Tyr27, an aromatic residue in a loop, stands out at a target site built mostly from helices and lined with greasy side chains such as Leu23, Val30, Ile33, Leu34, Met42, Val43, Leu50 and Leu54. Charge sits among them at Arg19, Glu29 and Glu57. The target is an HTH-type transcriptional regulator from Gordonia, and the binder is a nanobody, whose three variable loops (CDR1 to CDR3) and part of its framework face this surface. Every structure and outcome here is computed by a model that scores the interface; nothing is measured. Residue numbers simply count along each chain.

Target sequence: MPLDPAAPPDSERLAPVHRLLVLAEQYPEVYRILVGRSTGGMVLRSTRDLVERLLTEQMAGRLEVAEQDFAATIAFLSWGVVGMQAAIADSGGALTARRAYDIVAGLLAPAEP

Starting nanobody: QVQLQESGGGLVQAGGSLRLSCAASGRTSSIYFMGWFRQAPGKEREFVATVIWSGGITVYADFVKGRFTLSRDNAKNMVYLQMNSLKPEDTAVYYCGALAPTRGRKILGAFLYWGQGTQVTVSS

Structure prediction before any mutation:
């Protein structure tokens, strides 16, 4: 069975984040196990470490942060993404990946001039 | 790409046992987790058991209550689900699922793959 659902466009500022949120929306039963309230610490940390690796590779050039702050920013964002994945998976469809992404992107928006 | 092939389903009387197998092939070097889900007619697919590949951590659904045991063979990229004390409510199509990150994709880091499913029928 091919798993090639529509993905958010690469041109989107935080596309890698959006894609990770789509996974939780499409497979809530999987993400309740990986990041849910009953999830053991080793499983939760392993999931967060995967998200951190993916974001480290894919967020270069997408964040307006100093070079020396990039790793810390990704570490912070990886926990935020895992938290949002849990919220999506526990929402019963009420929190969509699009809505969750808009929240994250809004919080990370550049300051207004 | 990861491809998954299930086997071992069948018909068994309540109280009996079956052993399901799932073989992964293709780009298997980065499998993050691999495990079993099931779907009865008219119901949503539900989690049964999985192994997180790093560290070999196994996770079971509460309804398993020790009746099922998941094991793996890393060398062959296989997982096995030993199902004992089967009940009629265990009747479902059992799917093998795997999450595998891909390094070769320019902007996408992970996909969730499913097998074709294997039927388990438990008669009273």
């Amino acid at each position: 069975m091919p798993l090639d659902p529509a993905a958010p466009p690469d041109s989107e500022r935080l596309a890698p984040v959006h894609r990770l949120l789509v996974l939780a929306e499409q497979y809530p039963e999987v993400y309740r196990i990986l990041v849910g309230r009953s999830t053991g610490g080793m499983v939760l940390r392993s999931t967060r470490d995967l998200v951190e690796r993916l974001l480290t590779e894919q967020m270069a050039g997408r964040l307006e942060v100093a070079e020396q702050d990039f790793a810390a920013t990704i570490a912070f964002l990886s926990w935020g993404v895992v938290g949002m994945q849990a919220a999506i998976a526990d929402s019963g469809g009420a929190l969509t990946a699009r809505r969750a992404y808009d929240i994250v992107a809004g919080l990370l928006a550049p300051a207004e001039p | 790409q990861v491809q998954l092939q299930e086997s071992g389903g069948g018909l068994v009387q309540a109280g009996g046992s079956l052993r399901l197998s799932c073989a992964a092939s293709g780009r298997t070097s980065s499998i993050y987790f691999m495990g079993w889900f099931r779907q009865a007619p008219g119901k949503e697919r539900e989690f049964v058991a999985t192994v997180i590949w790093s560290g070999g951590i196994t996770v079971y659904a509460d309804f398993v209550k020790g009746r099922f045991t998941l094991s793996r063979d890393n060398a062959k990229n296989m997982v096995y689900l030993q199902m004992n004390s089967l009940k009629p409510e265990d009747t479902a199509v059992y799917y093998c699922g795997a999450l595998a990150p891909t390094r070769g994709r320019k902007i996408l880091g992970a996909f969730l793959y499913w097998g074709q499913g294997t039927q388990v029928t438990v008669s009273s």

In the starting model, binder Tyr32 and Phe33 (CDR1) lie against Ser46, Leu50, Val30 and Leu34 of the target. Ile52 and Ile57 (CDR2) reach Val43 and Met42, and CDR3 runs past Asp10, Arg19 and Tyr27. Each design below is compared with the parent, meaning the best design so far.

The first design carries four mutations: Tyr32 to Pro, Leu108 to Met, Phe111 to Leu and Leu112 to Val. In the parent, Tyr32 hydrogen-bonds to the backbone of Ser46 and rests on Ser46 and Leu50, Leu108 covers Arg19, Leu112 covers Tyr27, and Phe111 only grazes Leu3. Predicted affinity decreases, and the parent stays. The model settles on no trustworthy placement, so new contacts cannot be read. Losing the aromatic ring at 32 may contribute.

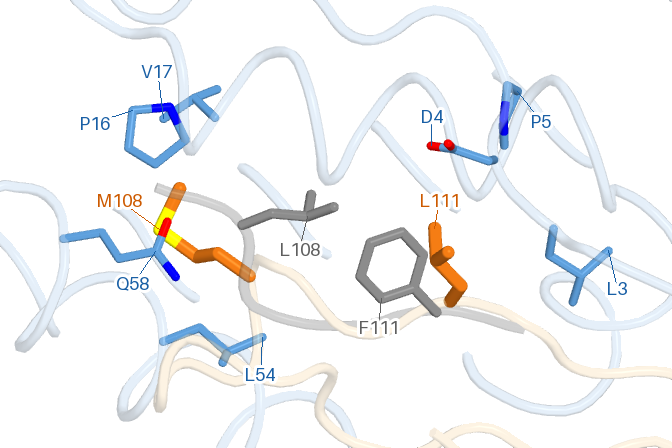
Leu108 to Met and Phe111 to Leu, with the variant laid onto the earlier design's pose, near target Leu3, Asp4, Leu54 and Gln58; old side chains are gray, new ones orange and target residues blue. Here and below, any dashes link polar atoms that lie close in one sampled model; a bond that most other predictions lack is treated as absent in the text.

The next design joins Tyr32 to Leu with two CDR3 mutations, Leu99 to Val and Ile107 to Val. Leu99 has only slight contact with Tyr31 and Leu50, while Ile107 sits on Asp10. Again predicted affinity decreases, and the parent is kept. The pose is too uncertain to show what replaces the old contacts. Leucine is greasy but not aromatic, which may be a poor exchange at 32.

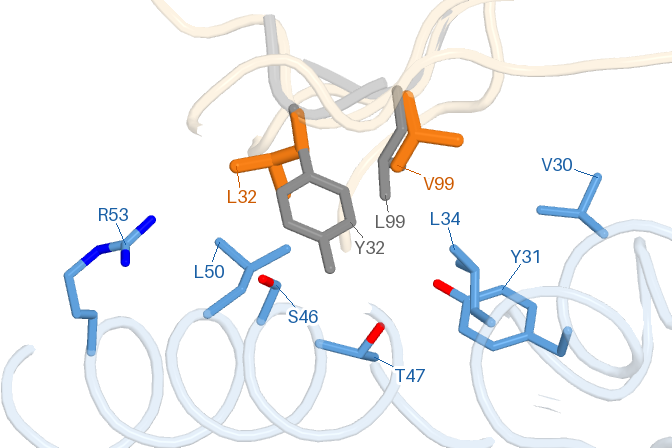
Tyr32 to Leu and Leu99 to Val, with the variant laid onto the earlier design's pose, near target Tyr31, Leu34, Ser46 and Leu50.

Tyr32 to Lys comes with Leu99 to Met, Gly109 to Asn and Leu112 to Pro. Gly109 grazes Leu54 and Gln58 in the parent; the other three positions have the contacts already described. The parent survives this design too, as predicted affinity decreases. No reliable contacts emerge, but a charged lysine is probably ill suited to the greasy surface around Leu50.

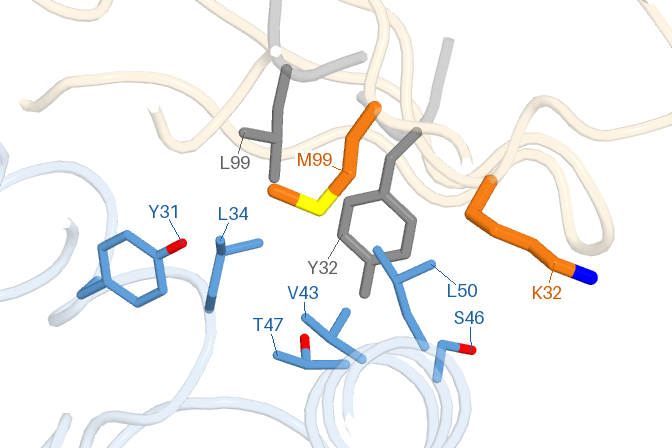
Tyr32 to Lys and Leu99 to Met, near target Tyr31, Leu34, Ser46 and Leu50.

In another design, Tyr32 to Phe removes only a hydroxyl, and three CDR3 mutations accompany it: Gly104 to Ser, Ala110 to Leu and Leu112 to Ile. Gly104 has no lasting contact, and Ala110 merely grazes Leu23 and Leu54. Predicted affinity increases greatly, and this design becomes the parent. Phe32 rests on Ser46, Thr47 and Leu50 without the old hydrogen bond. Leu110 now covers Leu20, Leu23, Leu50 and Leu54, while Ile112 touches Leu23, Tyr27 and Val30 and its backbone hydrogen-bonds with that of Leu3. Ser104 stays without steady contact, and the unchanged Ile57 gains Val43. The larger greasy side chain at 110 plausibly helps, though the mutations are not tested separately.

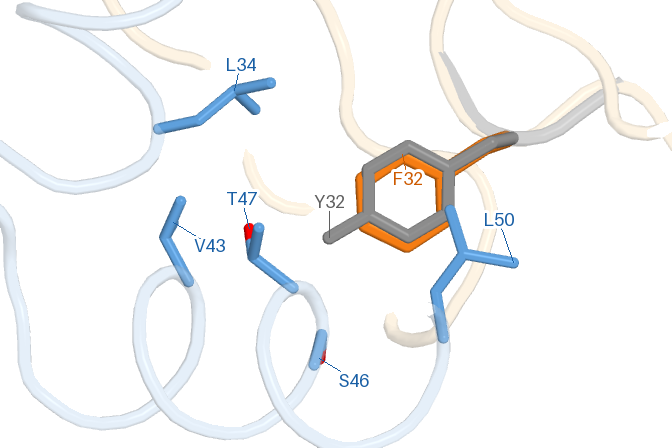
Tyr32 to Phe, near target Leu34, Val43, Ser46, Thr47 and Leu50.

Two CDR3 mutations follow, Leu108 to Phe and Ile112 to Leu. In this parent Leu108 lies against Leu54, Glu57 and Gln58. Predicted affinity is essentially unchanged, so the parent remains. Phe108 turns to Arg19 and Gln58, Leu112 keeps Tyr27 and Val30 but loses Leu23 and the backbone bond to Leu3, and Ile57 loses Val43. These greasy exchanges seem to be tolerated together.

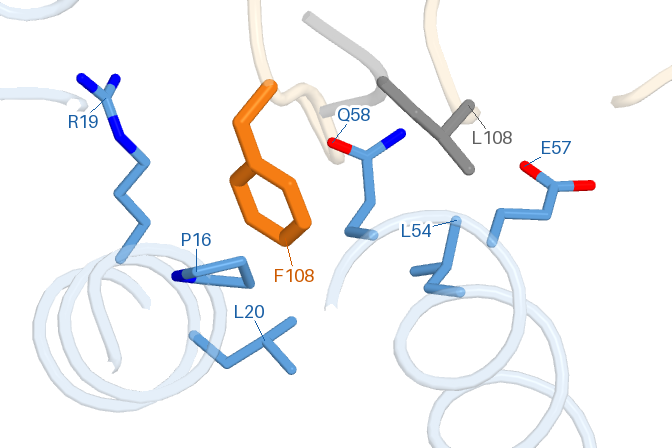
Leu108 to Phe, near target Arg19, Leu54, Glu57 and Gln58.

Phe32 to Tyr restores the hydroxyl at 32, paired with Ile112 to Pro. The outcome is that predicted affinity decreases, and the parent is retained. Tyr32 touches Leu34, Ser46, Thr47 and Leu50 and hydrogen-bonds to Ser46 and Thr47, including the latter's backbone. Pro112, however, keeps only Tyr27. The pose shifts: Leu110 loses Leu20 and Leu23, though its backbone gains a hydrogen bond to Tyr31, and Ile57 loses Val43. The lost greasy contact probably outweighs the added polar ones.

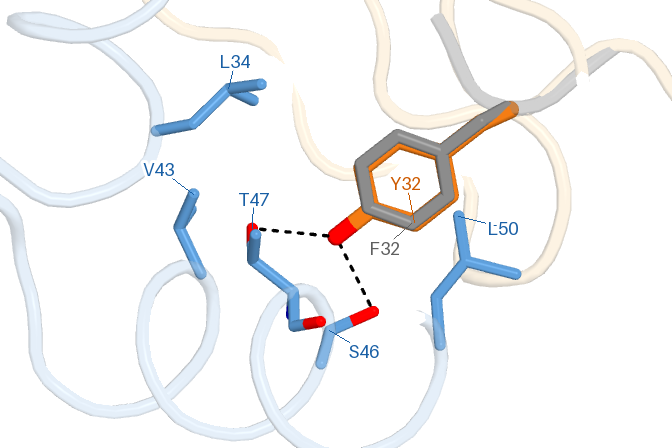
Phe32 to Tyr, near target Leu34, Ser46, Thr47 and Leu50.

Further along CDR3, Pro101 to Val is combined with Phe111 to Lys. Pro101 rests on Leu50, and Phe111 lies against Asp4. Predicted affinity increases, and the pair is carried forward. Yet Val101 only skims Leu50, Arg53 and Leu54, Lys111 has no steady partner, and a few contacts made by Phe32, Ile57 and Leu108 disappear. The contacts do not explain the gain.

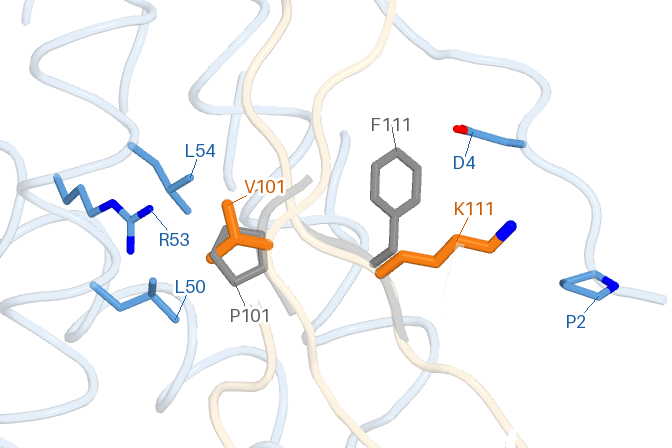
Pro101 to Val and Phe111 to Lys, near target Pro2, Asp4, Leu50, Arg53 and Leu54.

Four mutations now fall on contact positions: Phe32 to Asn, Phe33 to Met, Leu108 to Pro and Leu110 to Val. In the parent, Phe32 covers Ser46 and Leu50, Phe33 covers Val30 and Leu34, Leu108 covers Leu54 and Glu57 with a backbone hydrogen bond to Gln58, and Leu110 covers Leu23, Leu50 and Leu54. Predicted affinity decreases greatly, leaving the parent in place. The nanobody is modelled elsewhere on the target: Asn32 meets target Leu107, Met33 meets Phe76, Pro108 meets Leu63 and Leu108 to Pro110, and Val110 meets Thr73. The backbones at 108 and 110 both bond to that of Glu64. Losing two aromatic rings probably weakens the original placement.

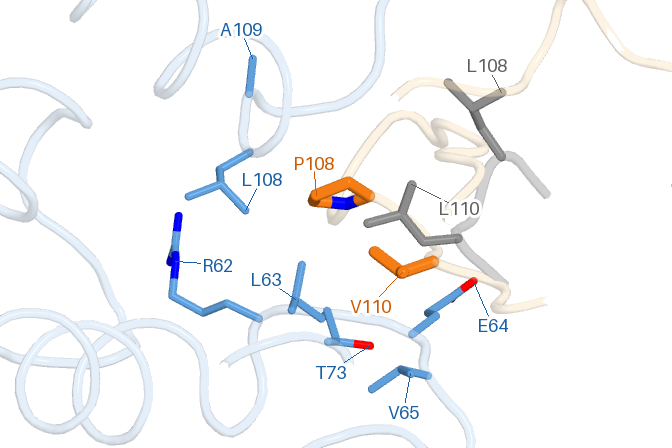
Leu108 to Pro and Leu110 to Val, with the old binder laid onto the new pose, near target Leu63, Glu64, Thr73 and Leu108.

Attention moves to positions without steady target contact: Gly55 to Ile in CDR2, with Thr102 to Val and Arg105 to Asp in CDR3. Predicted affinity increases, and this design becomes the parent. Ile55 now rests on Met42, while Val102 and Asp105 still touch nothing lasting. A greasy side chain meeting Met42 is a reasonable explanation, though the other two mutations may matter as well.

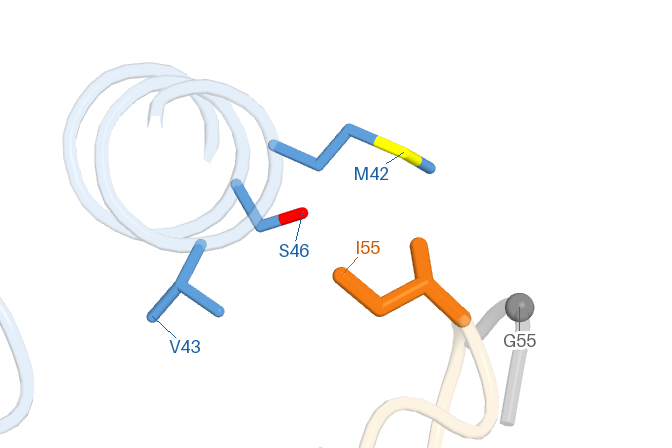
Gly55 to Ile, near target Met42, Val43 and Ser46.

Ile107 to Asn, Leu108 to Tyr and Tyr113 to Ser are made together. Ile107 lightly touches Asp10 and Arg19, Leu108 keeps its place by Leu54 and Glu57, and Tyr113 has no steady contact. There is no real change in predicted affinity, and the parent stays. Tyr108 touches Leu54, Glu57 and Gln58 and adds a hydrogen bond to Glu57, keeping the backbone bond to Gln58. Asn107 and Ser113 contact nothing steadily, while Phe32 gains Thr47 and Leu110 gains Leu20. Gains and losses may roughly cancel.

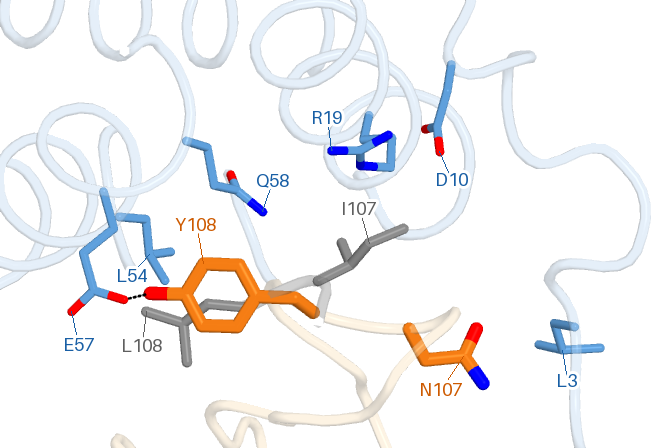
Leu108 to Tyr and Ile107 to Asn, near target Asp10, Arg19, Leu54, Glu57 and Gln58.

A further design changes Phe33 to Leu, Gly109 to Glu and Leu110 to Tyr, all at positions whose parent contacts are given above. Predicted affinity decreases greatly, and the mutations are dropped. Leu33 keeps Leu34 but loses Val30. Glu109 still only grazes Leu54 and Gln58, whereas Tyr110 covers Leu20, Leu23, Leu50, Val51 and Leu54. Phe37 also gains Ile33, and Val101 gains Leu50. Contacts this full do not account for so large a drop.

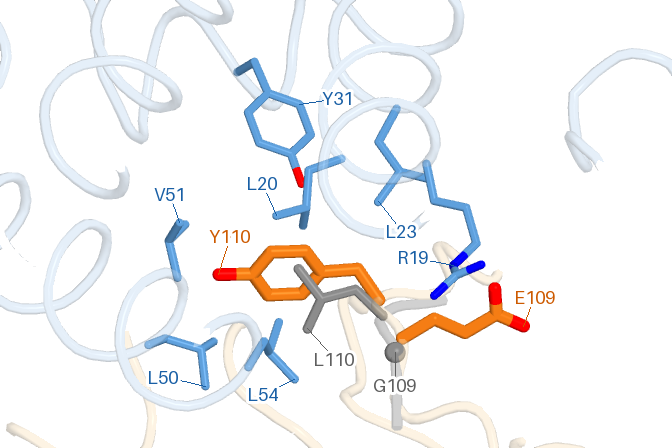
Leu110 to Tyr and Gly109 to Glu, near target Leu20, Leu23, Leu50, Val51 and Leu54.

Phe32 to Tyr returns alongside Phe33 to Arg, Val101 to Pro and Leu110 to Val. The parent withstands the comparison: predicted affinity decreases greatly. In a shifted pose, Tyr32 touches Leu50, Arg53 and Leu54, Arg33 hydrogen-bonds to Thr47, Pro101 has no steady contact, and Val110 keeps only Leu54. Phe37, Phe47 and Ile55 pick up Tyr27, Val30 and Ser46 respectively, but Phe37 loses Glu29, and the salt bridges from Arg45 to Glu29 and Arg103 to Glu57 break. A charged arginine is probably a poor stand-in for Phe33 beside Val30 and Leu34.

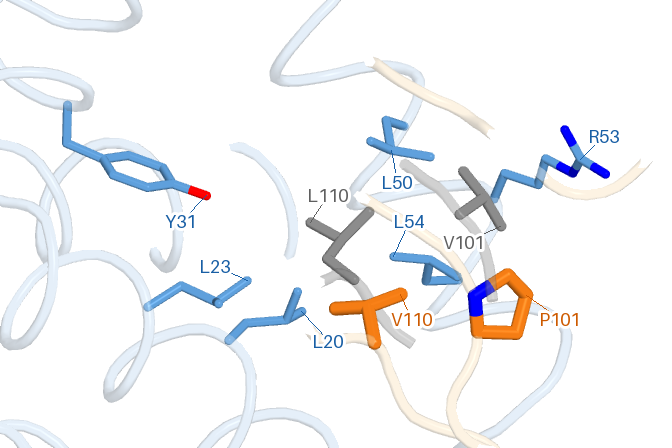
Leu110 to Val and Val101 to Pro, near target Leu20, Leu23, Leu50, Arg53 and Leu54.

Ile57 to Thr in CDR2 is paired with Ser104 to Asp in CDR3. Ile57 rests on Met42, and Ser104 grazes Leu3. Predicted affinity increases, making this the parent. Thr57 rests on Val43 instead, and Asp104 has no steady contact. Leu108 gains Gln58 and Leu110 gains Leu20. These small shifts offer no clear reason for the gain.

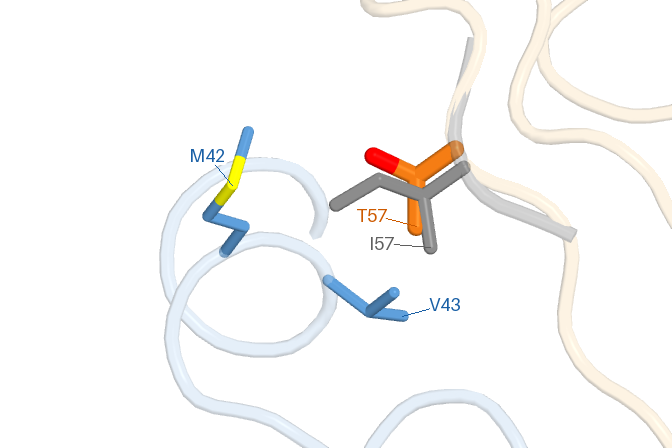
Ile57 to Thr, near target Met42 and Val43.

Three isoleucines change at once: Ile52 to Val, Ile55 to Gln and Ile107 to Arg. They rest on Val43, on Met42, and on Asp10 and Arg19, respectively. Predicted affinity decreases greatly, and the parent stands. Val52 keeps Val43. Gln55 keeps Met42, hydrogen-bonding to its backbone and to Ser46, and Arg107 forms a salt bridge with Asp10 while pressing on Arg19. Like charges at 107 and Arg19 may hurt, but the contacts do not explain the size of the fall.

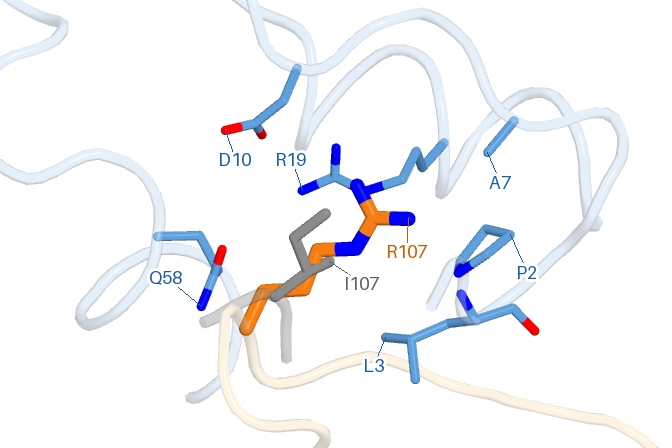
Ile107 to Arg, near target Leu3, Asp10, Arg19 and Gln58.

Phe32 to Tyr is tried again, with Lys106 to Leu, Ile107 to Val and Leu108 to Phe. Besides the contacts already noted, the backbones of Lys106 and Leu108 both hydrogen-bond to Gln58. Predicted affinity holds about level, so the parent is kept. Tyr32 retains Ser46, Thr47 and Leu50 and hydrogen-bonds to Ser46 and Thr47, including the backbone of Thr47. Leu106 skims Met1 to Leu3, Val107 has no steady contact, Phe108 only grazes Arg19, and Ile55 gains Ser46. The new polar contacts may offset the thinner ones in CDR3.

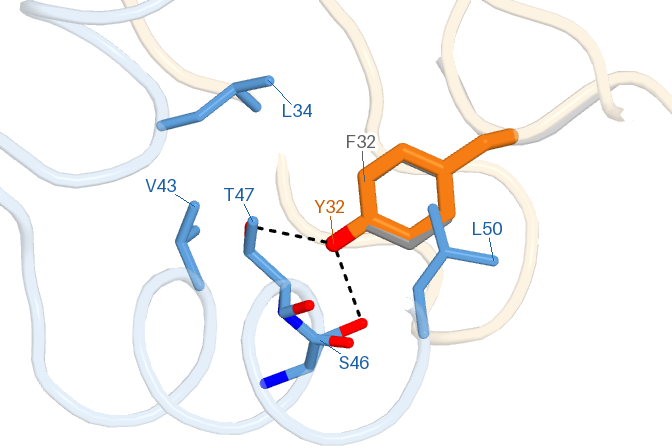
Phe32 to Tyr, near target Leu34, Val43, Ser46, Thr47 and Leu50.

Phe33 to Trp, Ile55 to Val, Thr57 to Arg and Leu110 to Ile form the next combination. Predicted affinity decreases greatly, and none is carried forward. The pose shifts. Trp33 keeps Val30 but not Leu34, Val55 and Arg57 keep Met42 and Val43, and Ile110 retains only Leu23 and Leu54. Phe37 and Arg45 both lose Glu29, and Ile107 loses Asp10. Tryptophan's bulk may be hard to accommodate at 33.

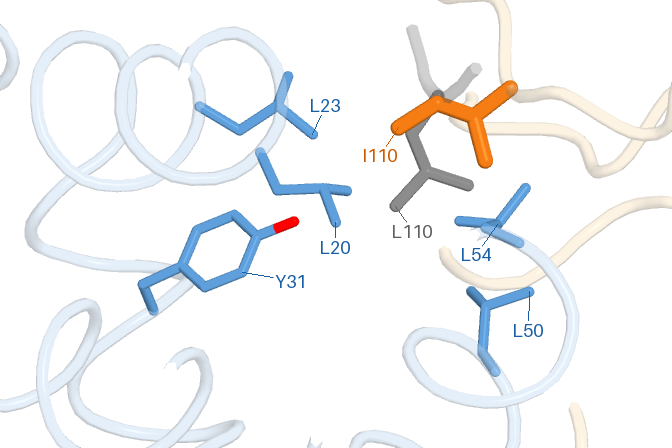
Leu110 to Ile, near target Leu20, Leu23, Leu50 and Leu54.

Phe32 to Ile, Ile52 to Lys, Lys106 to Phe and Leu108 to Lys are combined in one design. Predicted affinity decreases greatly, and the parent is unchanged. With no dependable pose, the new contacts are unknown. Lysine at 52 would bring charge to a spot where isoleucine meets Val43, a likely handicap.

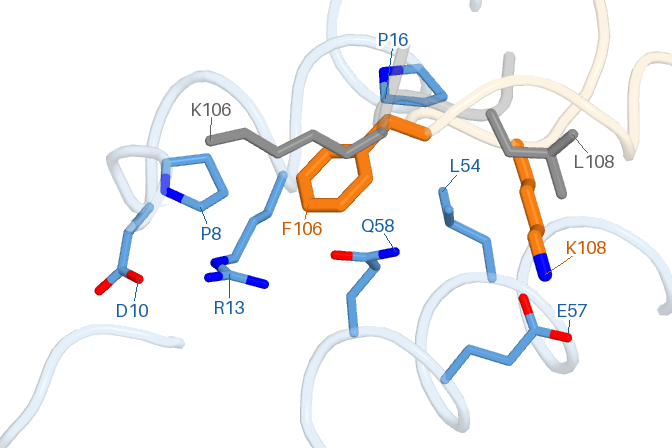
Leu108 to Lys and Lys106 to Phe, near target Asp10, Leu54, Glu57 and Gln58.

The best design is therefore the one that gained Thr57 and Asp104, and its predicted affinity is far above that of the starting nanobody.

Final nanobody: QVQLQESGGGLVQAGGSLRLSCAASGRTSSIFFMGWFRQAPGKEREFVATVIWSIGTTVYADFVKGRFTLSRDNAKNMVYLQMNSLKPEDTAVYYCGALAVVRDDKILGLKIYWGQGTQVTVSS

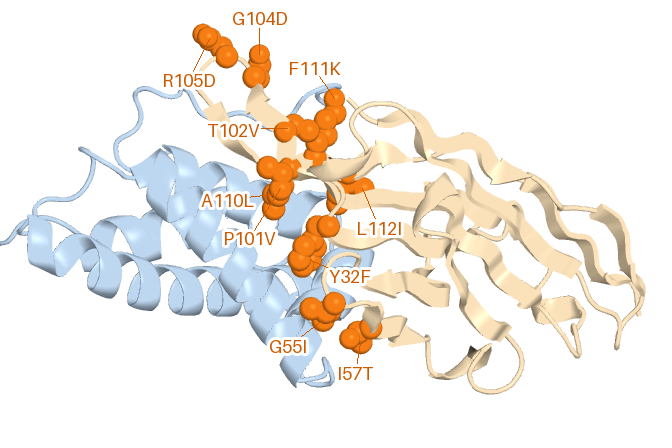
The whole final complex, with the target pale blue, the binder pale orange and the side chains that differ from the start shown as orange spheres.

What this target wants, as far as the predictions show, is a greasy, well-shaped surface held by a few charged and backbone contacts. Position 32 favors an aromatic residue: Phe is in the best design and Tyr can be tolerated, while Pro, Leu, Lys, Asn and Ile appear only in designs that fall. Phe33, against Val30 and Leu34, looks hard to replace, since Met, Leu, Arg and Trp all coincide with large drops. Leu suits 110, among Leu20, Leu23, Leu50 and Leu54; Val, Ile and Tyr there accompany large losses. Because these mutations came in groups, none of these preferences is proven singly.

In CDR2, the predictions favor Ile at 52 and 55, facing Val43 and Met42, with Thr at 57. At 108, Leu is the safest choice, though Phe and Tyr can hold level; at 112, Ile is favored, Leu is tolerated and Pro is best avoided. Position 107 is more permissive, but Arg beside Arg19 is a risk. Arg45 and Arg103 are worth keeping for their modelled salt bridges to Glu29 and Glu57. Above all, the predictions argue against placing charge on the greasy patch, and they warn that extra hydrogen bonds or fuller contacts do not by themselves raise predicted affinity.